# Fitting a minibinder to a PIN family toxin

The binder covers a mixed surface on its target, a PIN family toxin from a toxin-antitoxin system of Actinomycetes. The patch takes in a helical stretch, neighbouring loops and strands near the C-terminus.

Target sequence: MRPEFFLDRCLGRKIAQELRGKGWTVHLVADVFPDDGQETSDTDWIAHGISRGWALLTQDDRIRYRASELAALADGTRVPFCLSSAKLTAAAKVDRFIAAGDDIRRAIQRGGPAFCRVYEDRVERKWP

The starting binder has 77 residues and three helices: GRLARELVVEFARFERMVGPRSIRRTIASLQRDAEEMVADPDYRDSPEYRRDMEFILREFRAARRAFEASMRRRGAR

Co-folded model of the target and the binder:
């Protein structure tokens, strides 16, 4: 099964373009929601991605502590992947996703409920 | 508050999926991670973000206390 990904708005178009250049199927919050997703809540974009069967890429660890996001993650077979640091350059973020790509695909195959953190070249399941 | 009550509901649902030992471990791990995020200088470079995480941690702790009390009343270990 070839996974599709949904990028948190904060990751941005440059990261999406670079991942697409490496053959990843990537959807952007800005392309799915009105006004480039500027008013779209975390609840809304996460629920959308889960309903579409997309794996989530984010840099915001807070999503696993909000009840509505937790409920959506607990129900889904989709795994969110959160960068271990938001203070990386766009190029470094791309490098991490690419370097961890095999771990990401394996975690998707294993399925949810899960929350994974993406380090330099690996994935760590932080939940459950 | 409201977040804590909602979290208790989700903990109970999660317990049905994974069992009482697994949910205890998961809650402990999530709390430890939240505590680390509150303590992390990178997460505290925004007053708004820091306040949000501190609120989340308070609500999470309240939810954990309520949920664990419920487990004891039900005899779950």
């Amino acid at each position: 099964m070839r996974p599709e990904f949904f990028l948190d708005r904060c990751l941005g178009r440059k990261i999406a373009q670079e991942l697409r250049g490496k053959g990843w199927t990537v959807h952007l919050v800005a392309d799915v929601f009105p006004d480039d997703g500027q008013e779209t809540s975390d609840t809304d974009w996460i629920a959308h991605g889960i309903s579409r069967g997309w794996a989530l890429l984010t840099q915001d660890d807070r999503i696993r502590y909000r009840a509505s996001e937790l409920a959506a993650l607990a129900d889904g077979t989709r795994v969110p992947f959160c960068l271990s640091s938001a203070k990386l350059t766009a190029a470094a973020k791309v490098d991490r996703f690419i370097a961890a790509g095999d771990d990401i695909r394996r975690a998707i195959q294993r399925g949810g409920p899960a929350f994974c953190r993406v380090y330099e070249d690996r994935v760590e399941r932080k939940w459950p | 508050g409201r977040l804590a009550r909602e979290l208790v509901v989700e903990f109970a649902r999660f317990e049905r999926m994974v069992g009482p030992r697994s949910i205890r471990r998961t809650i402990a791990s999530l709390q430890r991670d939240a505590e680390e995020m509150v303590a992390d200088p990178d997460y505290r470079d925004s007053p708004e973000y820091r306040r949000d995480m501190e609120f989340i941690l308070r609500e999470f702790r309240a939810a954990r206390r309520a949920f664990e009390a419920s487990m004891r009343r039900r005899g779950a270990r």

Every structure and outcome here reflects a computer model's reading of the interface, and none is a laboratory measurement. Each variant changes the binder and is compared with the parent, meaning the best design so far.

## Helices 2 and 3

Should M53→N be avoided?

Prediction: Yes, binding drops. In the parent, M53 on helix 3 lies against target R62, and with asparagine the model finds no reliable placement for the binder. An arginine has a long hydrocarbon stem, which probably suits methionine better than a short, polar amide.

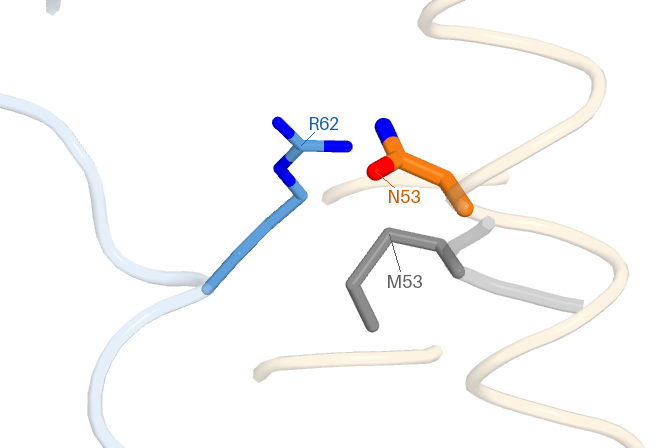
M53→N beside target R62, with the old side chain gray, the new one orange and target residues blue. In every panel, a dashed line is a polar contact in that particular model; a bond that most other predictions lack is treated as absent in the text.

Is the pair T26→I and A34→W favourable or unfavourable for binding?

Prediction: Unfavourable. Both positions are on helix 2, where T26 rests on target W127 and A34 sits against target Y65, sharing a backbone hydrogen bond with it. The variant's position is uncertain. Tryptophan may be too large for the alanine's space, but the two effects cannot be separated.

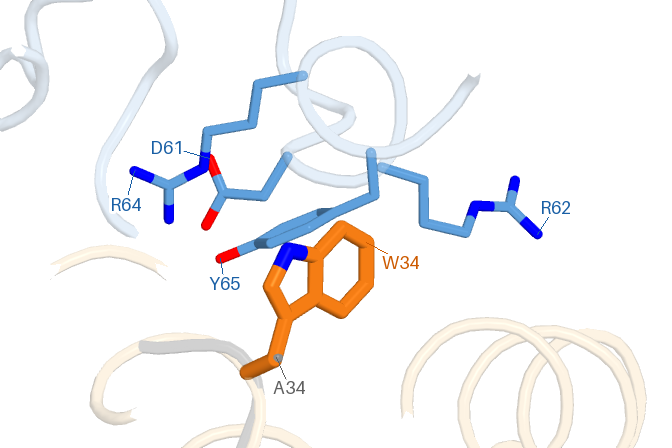
A34→W overlaid on the parent's pose, near target D61, R62, R64 and Y65.

## Helix 1 and the target's arginines

Does the binder bind the target better with R13→A?

Prediction: No, about the same. R13 on helix 1 only grazes target A71, and alanine makes no consistent contact. There seems to be little to lose here in this parent, which stays unchanged.

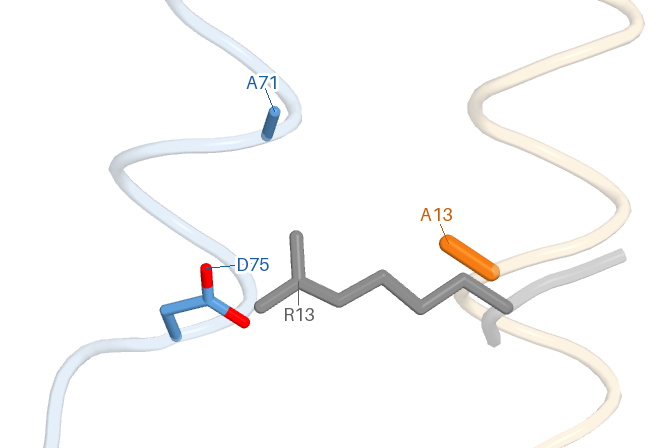
R13→A near target A71 and D75.

What would you expect L7→F to do to the strength of binding, if anything?

Prediction: Probably nothing. L7 on helix 1 brushes target Y65, A67 and L70, whereas phenylalanine packs properly on Y65 and A67. Elsewhere, binder M53 gains contact with Y65 and binder I56 loses target R62. The gains and losses may cancel, and the change is not kept.

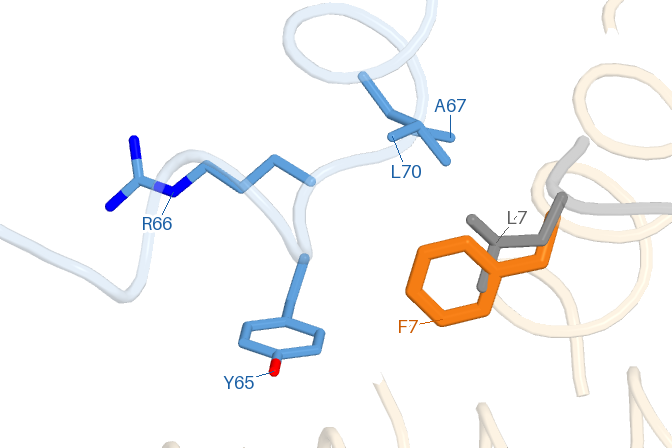
L7→F beside target Y65, R66, A67 and L70.

Does the D33→P variant lose affinity for the target?

Prediction: Yes, affinity is lost. D33 on helix 2 lies against target R64 and forms a salt bridge with it. With proline, the model cannot settle on a binding arrangement. Proline removes the negative charge and tends to kink a helix, and either could be responsible.

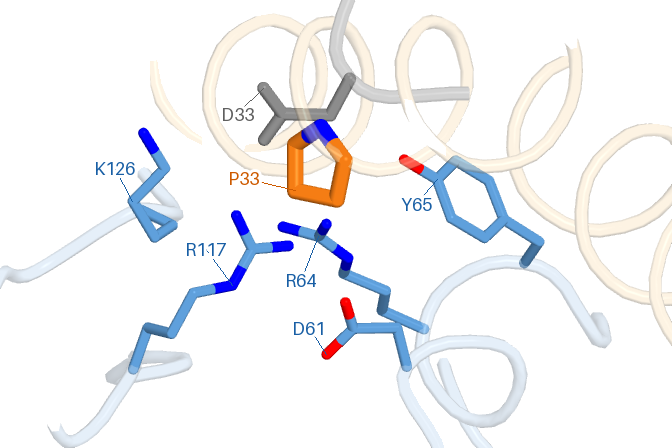
D33→P overlaid on the parent's pose, near target R64, Y65, R117 and K126.

Should Y49→L be avoided?

Prediction: Not necessarily; it looks neutral. Y49 on helix 3 packs against target R62, which leucine scarcely reaches. Binder D52, M53 and I56 also meet that arginine, perhaps making the ring dispensable. The parent keeps its tyrosine.

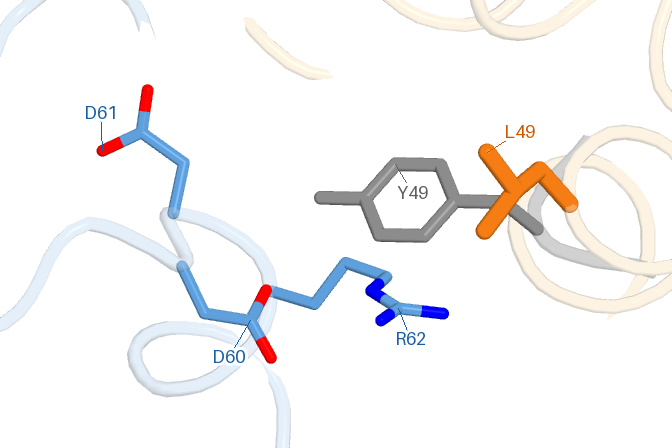
Y49→L near target D60, D61 and R62.

Is D33→S favourable or unfavourable for binding?

Prediction: Unfavourable. The binder again lacks a dependable position. Serine distorts a helix much less than proline, but it cannot form a salt bridge with target R64 either. The two variants together suggest that the charge itself matters.

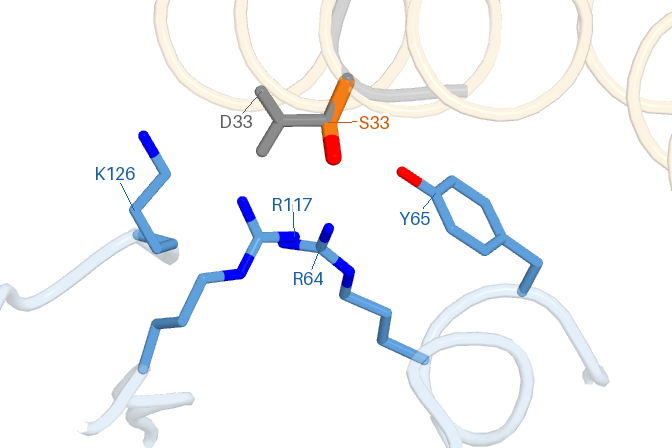
D33→S overlaid on the parent's pose, near target R64, Y65, R117 and K126.

Does the binder bind the target better with F11→Q?

Prediction: No, worse. F11 on helix 1 covers target L70, and glutamine leaves the model unsure where the binder belongs. A flexible, polar side chain is probably a poor substitute for a broad ring against leucine.

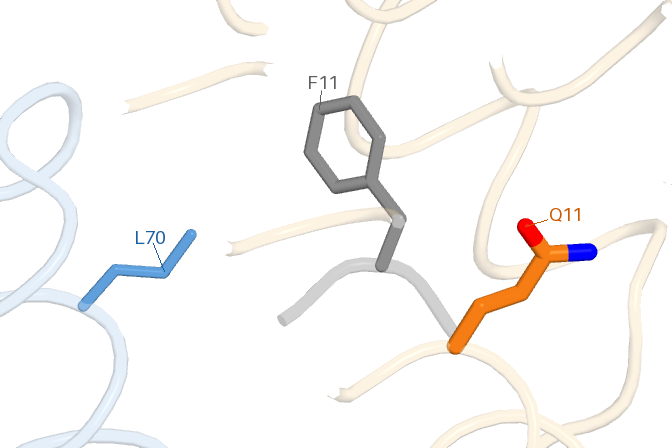
F11→Q overlaid on the parent's pose, beside target L70.

What would you expect E10→R and F11→I together to do to binding?

Prediction: Probably weaken it. In the parent, E10 skims target A67, L70 and A71 while F11 rests on L70. The variant has no well-defined fit. Isoleucine stays hydrophobic, so the ring's shape may matter, although the charge reversal next door could equally explain the result.

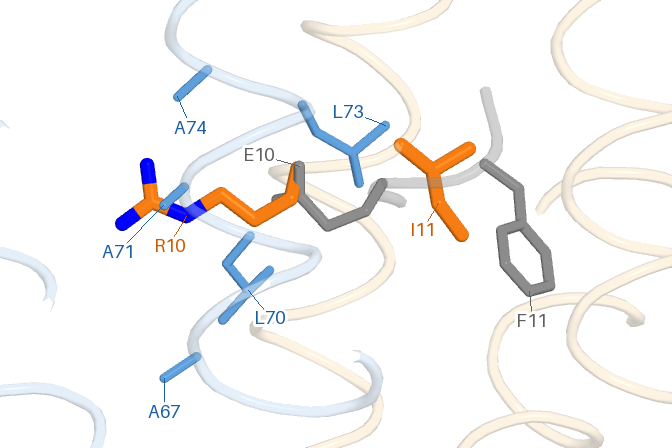
E10→R and F11→I facing target A67, L70, A71, L73 and A74.

## The binder's loop and the edge near target A67

Does the R44→F variant lose affinity for the target?

Prediction: No, it gains a great deal of affinity. R44, in the loop between helices 2 and 3, has no lasting target contact, and phenylalanine only just reaches target K87. The clearer differences lie elsewhere: binder F11 gains target W127, V18 gains target P128, and T26 hydrogen bonds to the P128 backbone. Binder D33 stops packing on target R64.

The local contact does not explain so large a gain. Removing a positive charge near K87, or altering the loop's shape, may help the whole binder seat itself. This variant becomes the parent.

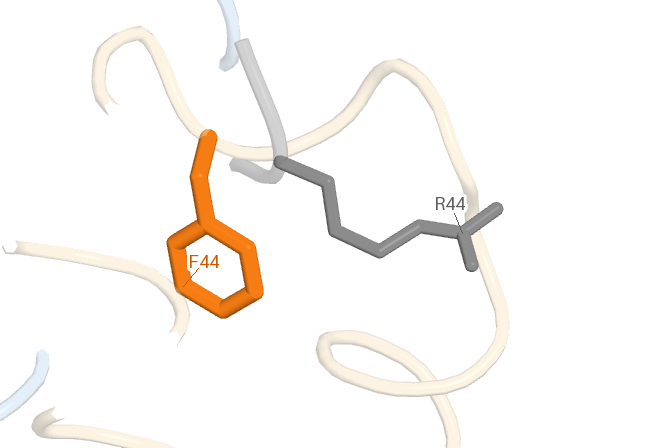
R44→F with the old binder overlaid on the new pose, and no target residue close enough to draw.

Should the combination of E6→T and D45→L be avoided?

Prediction: Yes, binding drops sharply. E6 on helix 1 lightly touches target A67, and D45 in the loop does the same with target K87, yet the variant has no convincing placement. Such faint contacts do not account for the drop. Losing two negative charges could matter against this arginine- and lysine-rich patch, but neither change is tested alone.

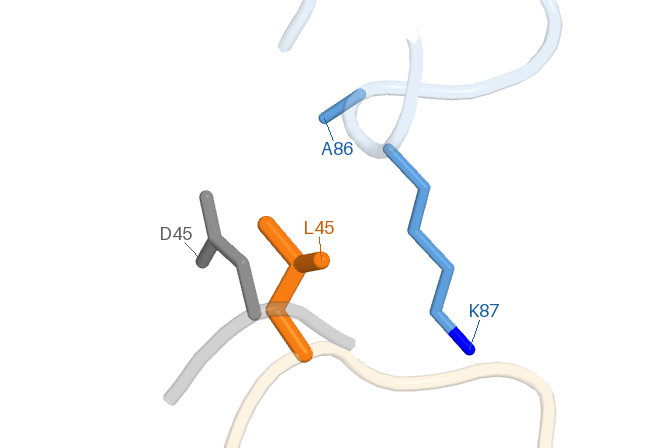
D45→L near target A86 and K87.

Is E10→L favourable or unfavourable for binding?

Prediction: Unfavourable. In the current parent, E10 packs on target A67, L70 and A71, and leucine meets the same residues. Binder E6 gains packing on A67 and R13 gains a salt bridge to target D75, while binder Y43 loses target S85. These contacts give no clear reason for the decline, so a hydrophobic match alone is no guarantee of improvement.

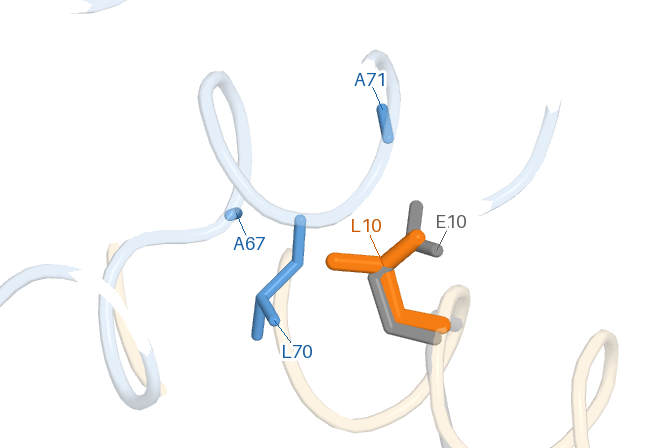
E10→L against target A67, L70 and A71.

## Around target Y65 and the C-terminus

Does the binder bind the target better with A34→R?

Prediction: No, much worse. A34 sits against target Y65, close enough for a backbone hydrogen bond, and with arginine the model loses any firm placement. Both large residues tried here appear in weaker variants, which suggests that this close approach needs a small side chain.

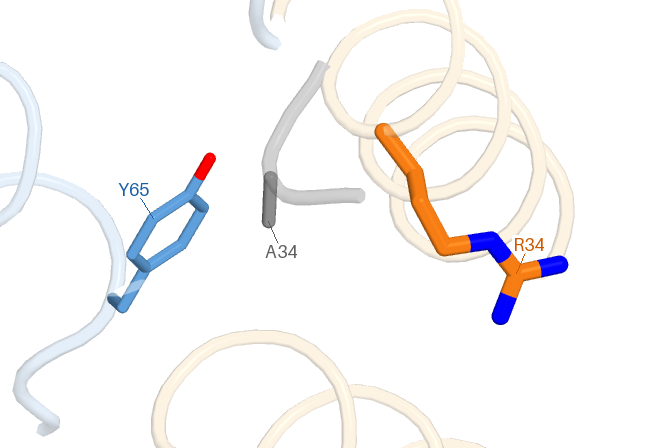
A34→R beside target Y65.

What would you expect L30→W to do to the strength of binding, if anything?

Prediction: Probably strengthen it. L30 on helix 2 contacts target R64, Y65 and W127 and has a backbone hydrogen bond with Y65. Tryptophan keeps all of this, reaches target L70 and K126, and hydrogen bonds to the K126 backbone. That bond, which a leucine side chain cannot make, may help tie the two target segments to the binder.

Elsewhere, binder D45 engages target Q59 and A86, and D33 packs on R64 again. Binder F11 loses W127, and F14 and T26 lose their contacts with target P128. The variant becomes the parent, with F44 and W30.

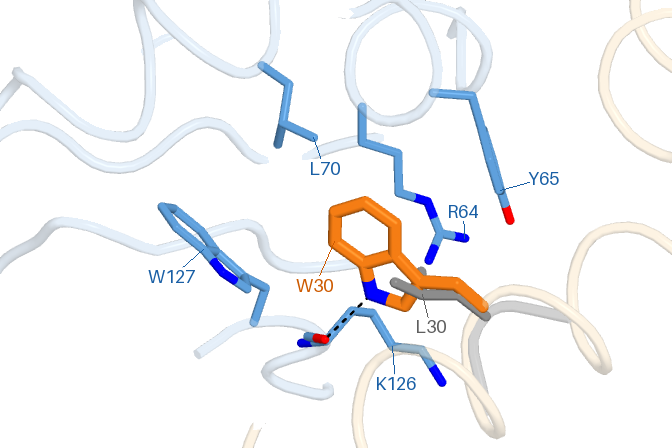
L30→W among target R64, Y65, L70, K126 and W127.

Does the variant with F14→N and D33→Y lose affinity for the target?

Prediction: Yes, much affinity is lost. In the parent, F14 on helix 1 spans target L70 and W127, and D33 forms salt bridges with target R64 and K126. The variant cannot be placed with any certainty. It gives up both a hydrophobic contact and a charged one, and their shares of the loss are unknown.

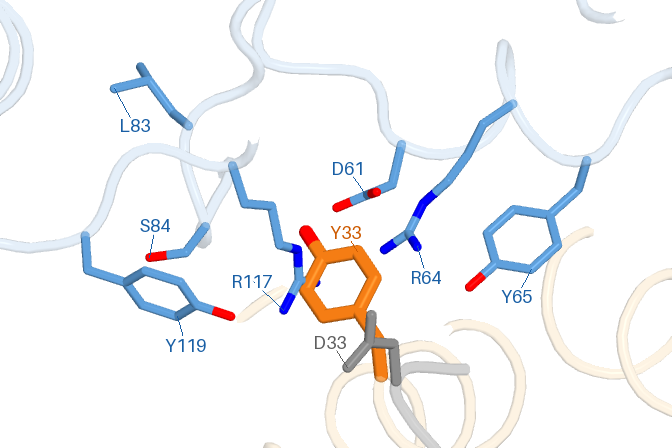
D33→Y overlaid on the parent's pose, near target D61, R64, Y65 and R117.

Should the combination of E6→V and I56→V be avoided?

Prediction: Yes, binding drops. On helix 1, V6 packs on target A67, which glutamate only grazes. On helix 3, I56 touches both target R62 and Y65, but the shorter valine keeps only Y65. The reduced reach may be costly, though the lost charge at position 6 is also a candidate.

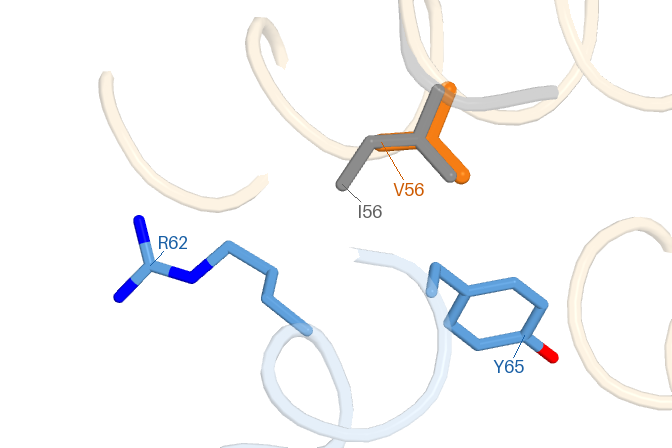
I56→V beside target R62 and Y65.

Is the pair T26→S and W30→N favourable or unfavourable for binding?

Prediction: Favourable. T26 is only marginally in touch with target K126, W127 and P128, whereas serine packs on W127 and hydrogen bonds to the P128 backbone. N30 gives up tryptophan's packing on target R64 and L70 but gains a hydrogen bond to R64. It keeps the contacts with target Y65, K126 and W127, including both backbone bonds.

Binder L7, F11 and F14 gain target A67, W127 and P128 respectively. Binder D45 loses target Q59 and A86, and D33 loses its packing on R64. Neither change can be credited alone, but the bond to K126 shared by W30 and N30 suggests that hydrogen bonding matters more than bulk here. Both changes join F44 in the parent.

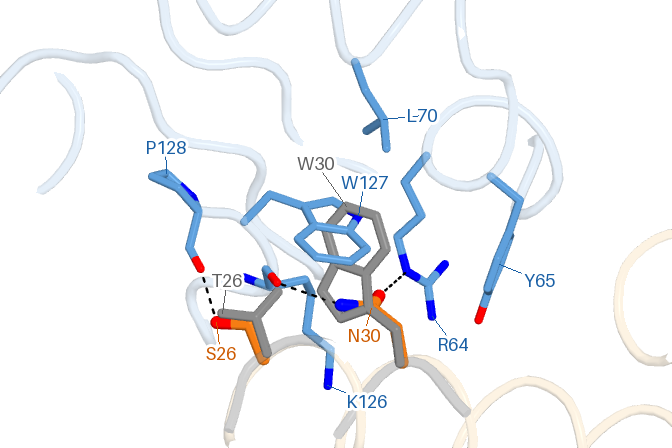
W30→N and T26→S near target R64, Y65, K126, W127 and P128.

Does the binder bind the target better with L7→Q and S26→E?

Prediction: No, worse. Q7 turns leucine's packing on target A67 into glancing contacts with target Y65, R66, A67 and L70. E26 packs on target W127 and P128 but lacks serine's backbone hydrogen bond. Binder E10 and F14 lose L70, and N30 stops packing on Y65. These losses appear to outweigh a new salt bridge from binder D52 to R66 and renewed D33 packing on target R64, though either change could be the cause.

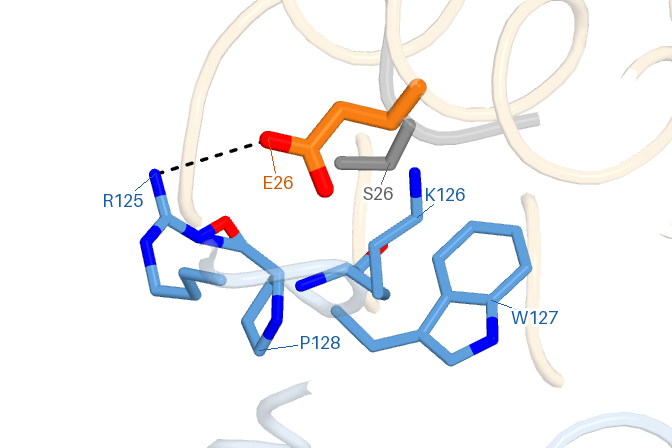
S26→E near target R125, K126, W127 and P128.

## The whole interface

The best design differs from the start by T26→S, L30→N and R44→F. It is predicted to bind far better, and the model is confident of its interface.

Final sequence: GRLARELVVEFARFERMVGPRSIRRSIASNQRDAEEMVADPDYFDSPEYRRDMEFILREFRAARRAFEASMRRRGAR

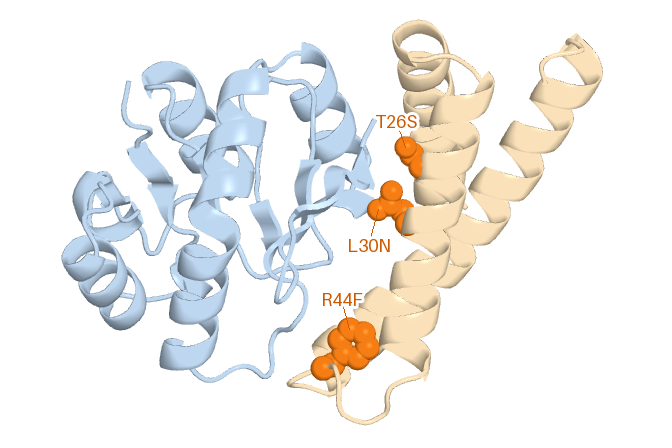
The final complex, with the target pale blue, the binder pale orange and the side chains that differ from the start as orange spheres.

The predictions favor a binder whose helix 2 fits closely between target Y65 and the C-terminal residues K126 to P128. That means a small alanine at binder position 34 and a side chain at 30 that can hydrogen bond to the K126 backbone, with asparagine at 30 and serine at 26 the best pairing tried. Position 33 needs its negative charge, which in the final model meets target R64, R117 and K126.

Around that centre, the predictions favor aromatic F11 and F14 over the target's hydrophobic L70 and W127, and long nonpolar M53 and I56 against target R62 and Y65, although F14 and I56 are only tested in paired changes. Phenylalanine is strongly preferred to arginine at binder position 44, apparently for indirect reasons. Positions 7, 13 and 49 each tolerate a substitution in the starting design.

The changes to avoid, on these predictions, are bulk at 34, loss of the charge at 33, and polar amides at 11 or 53. Replacing the binder's acidic E6, E10 or D45 also calls for caution, since every variant that does so is predicted to bind more weakly.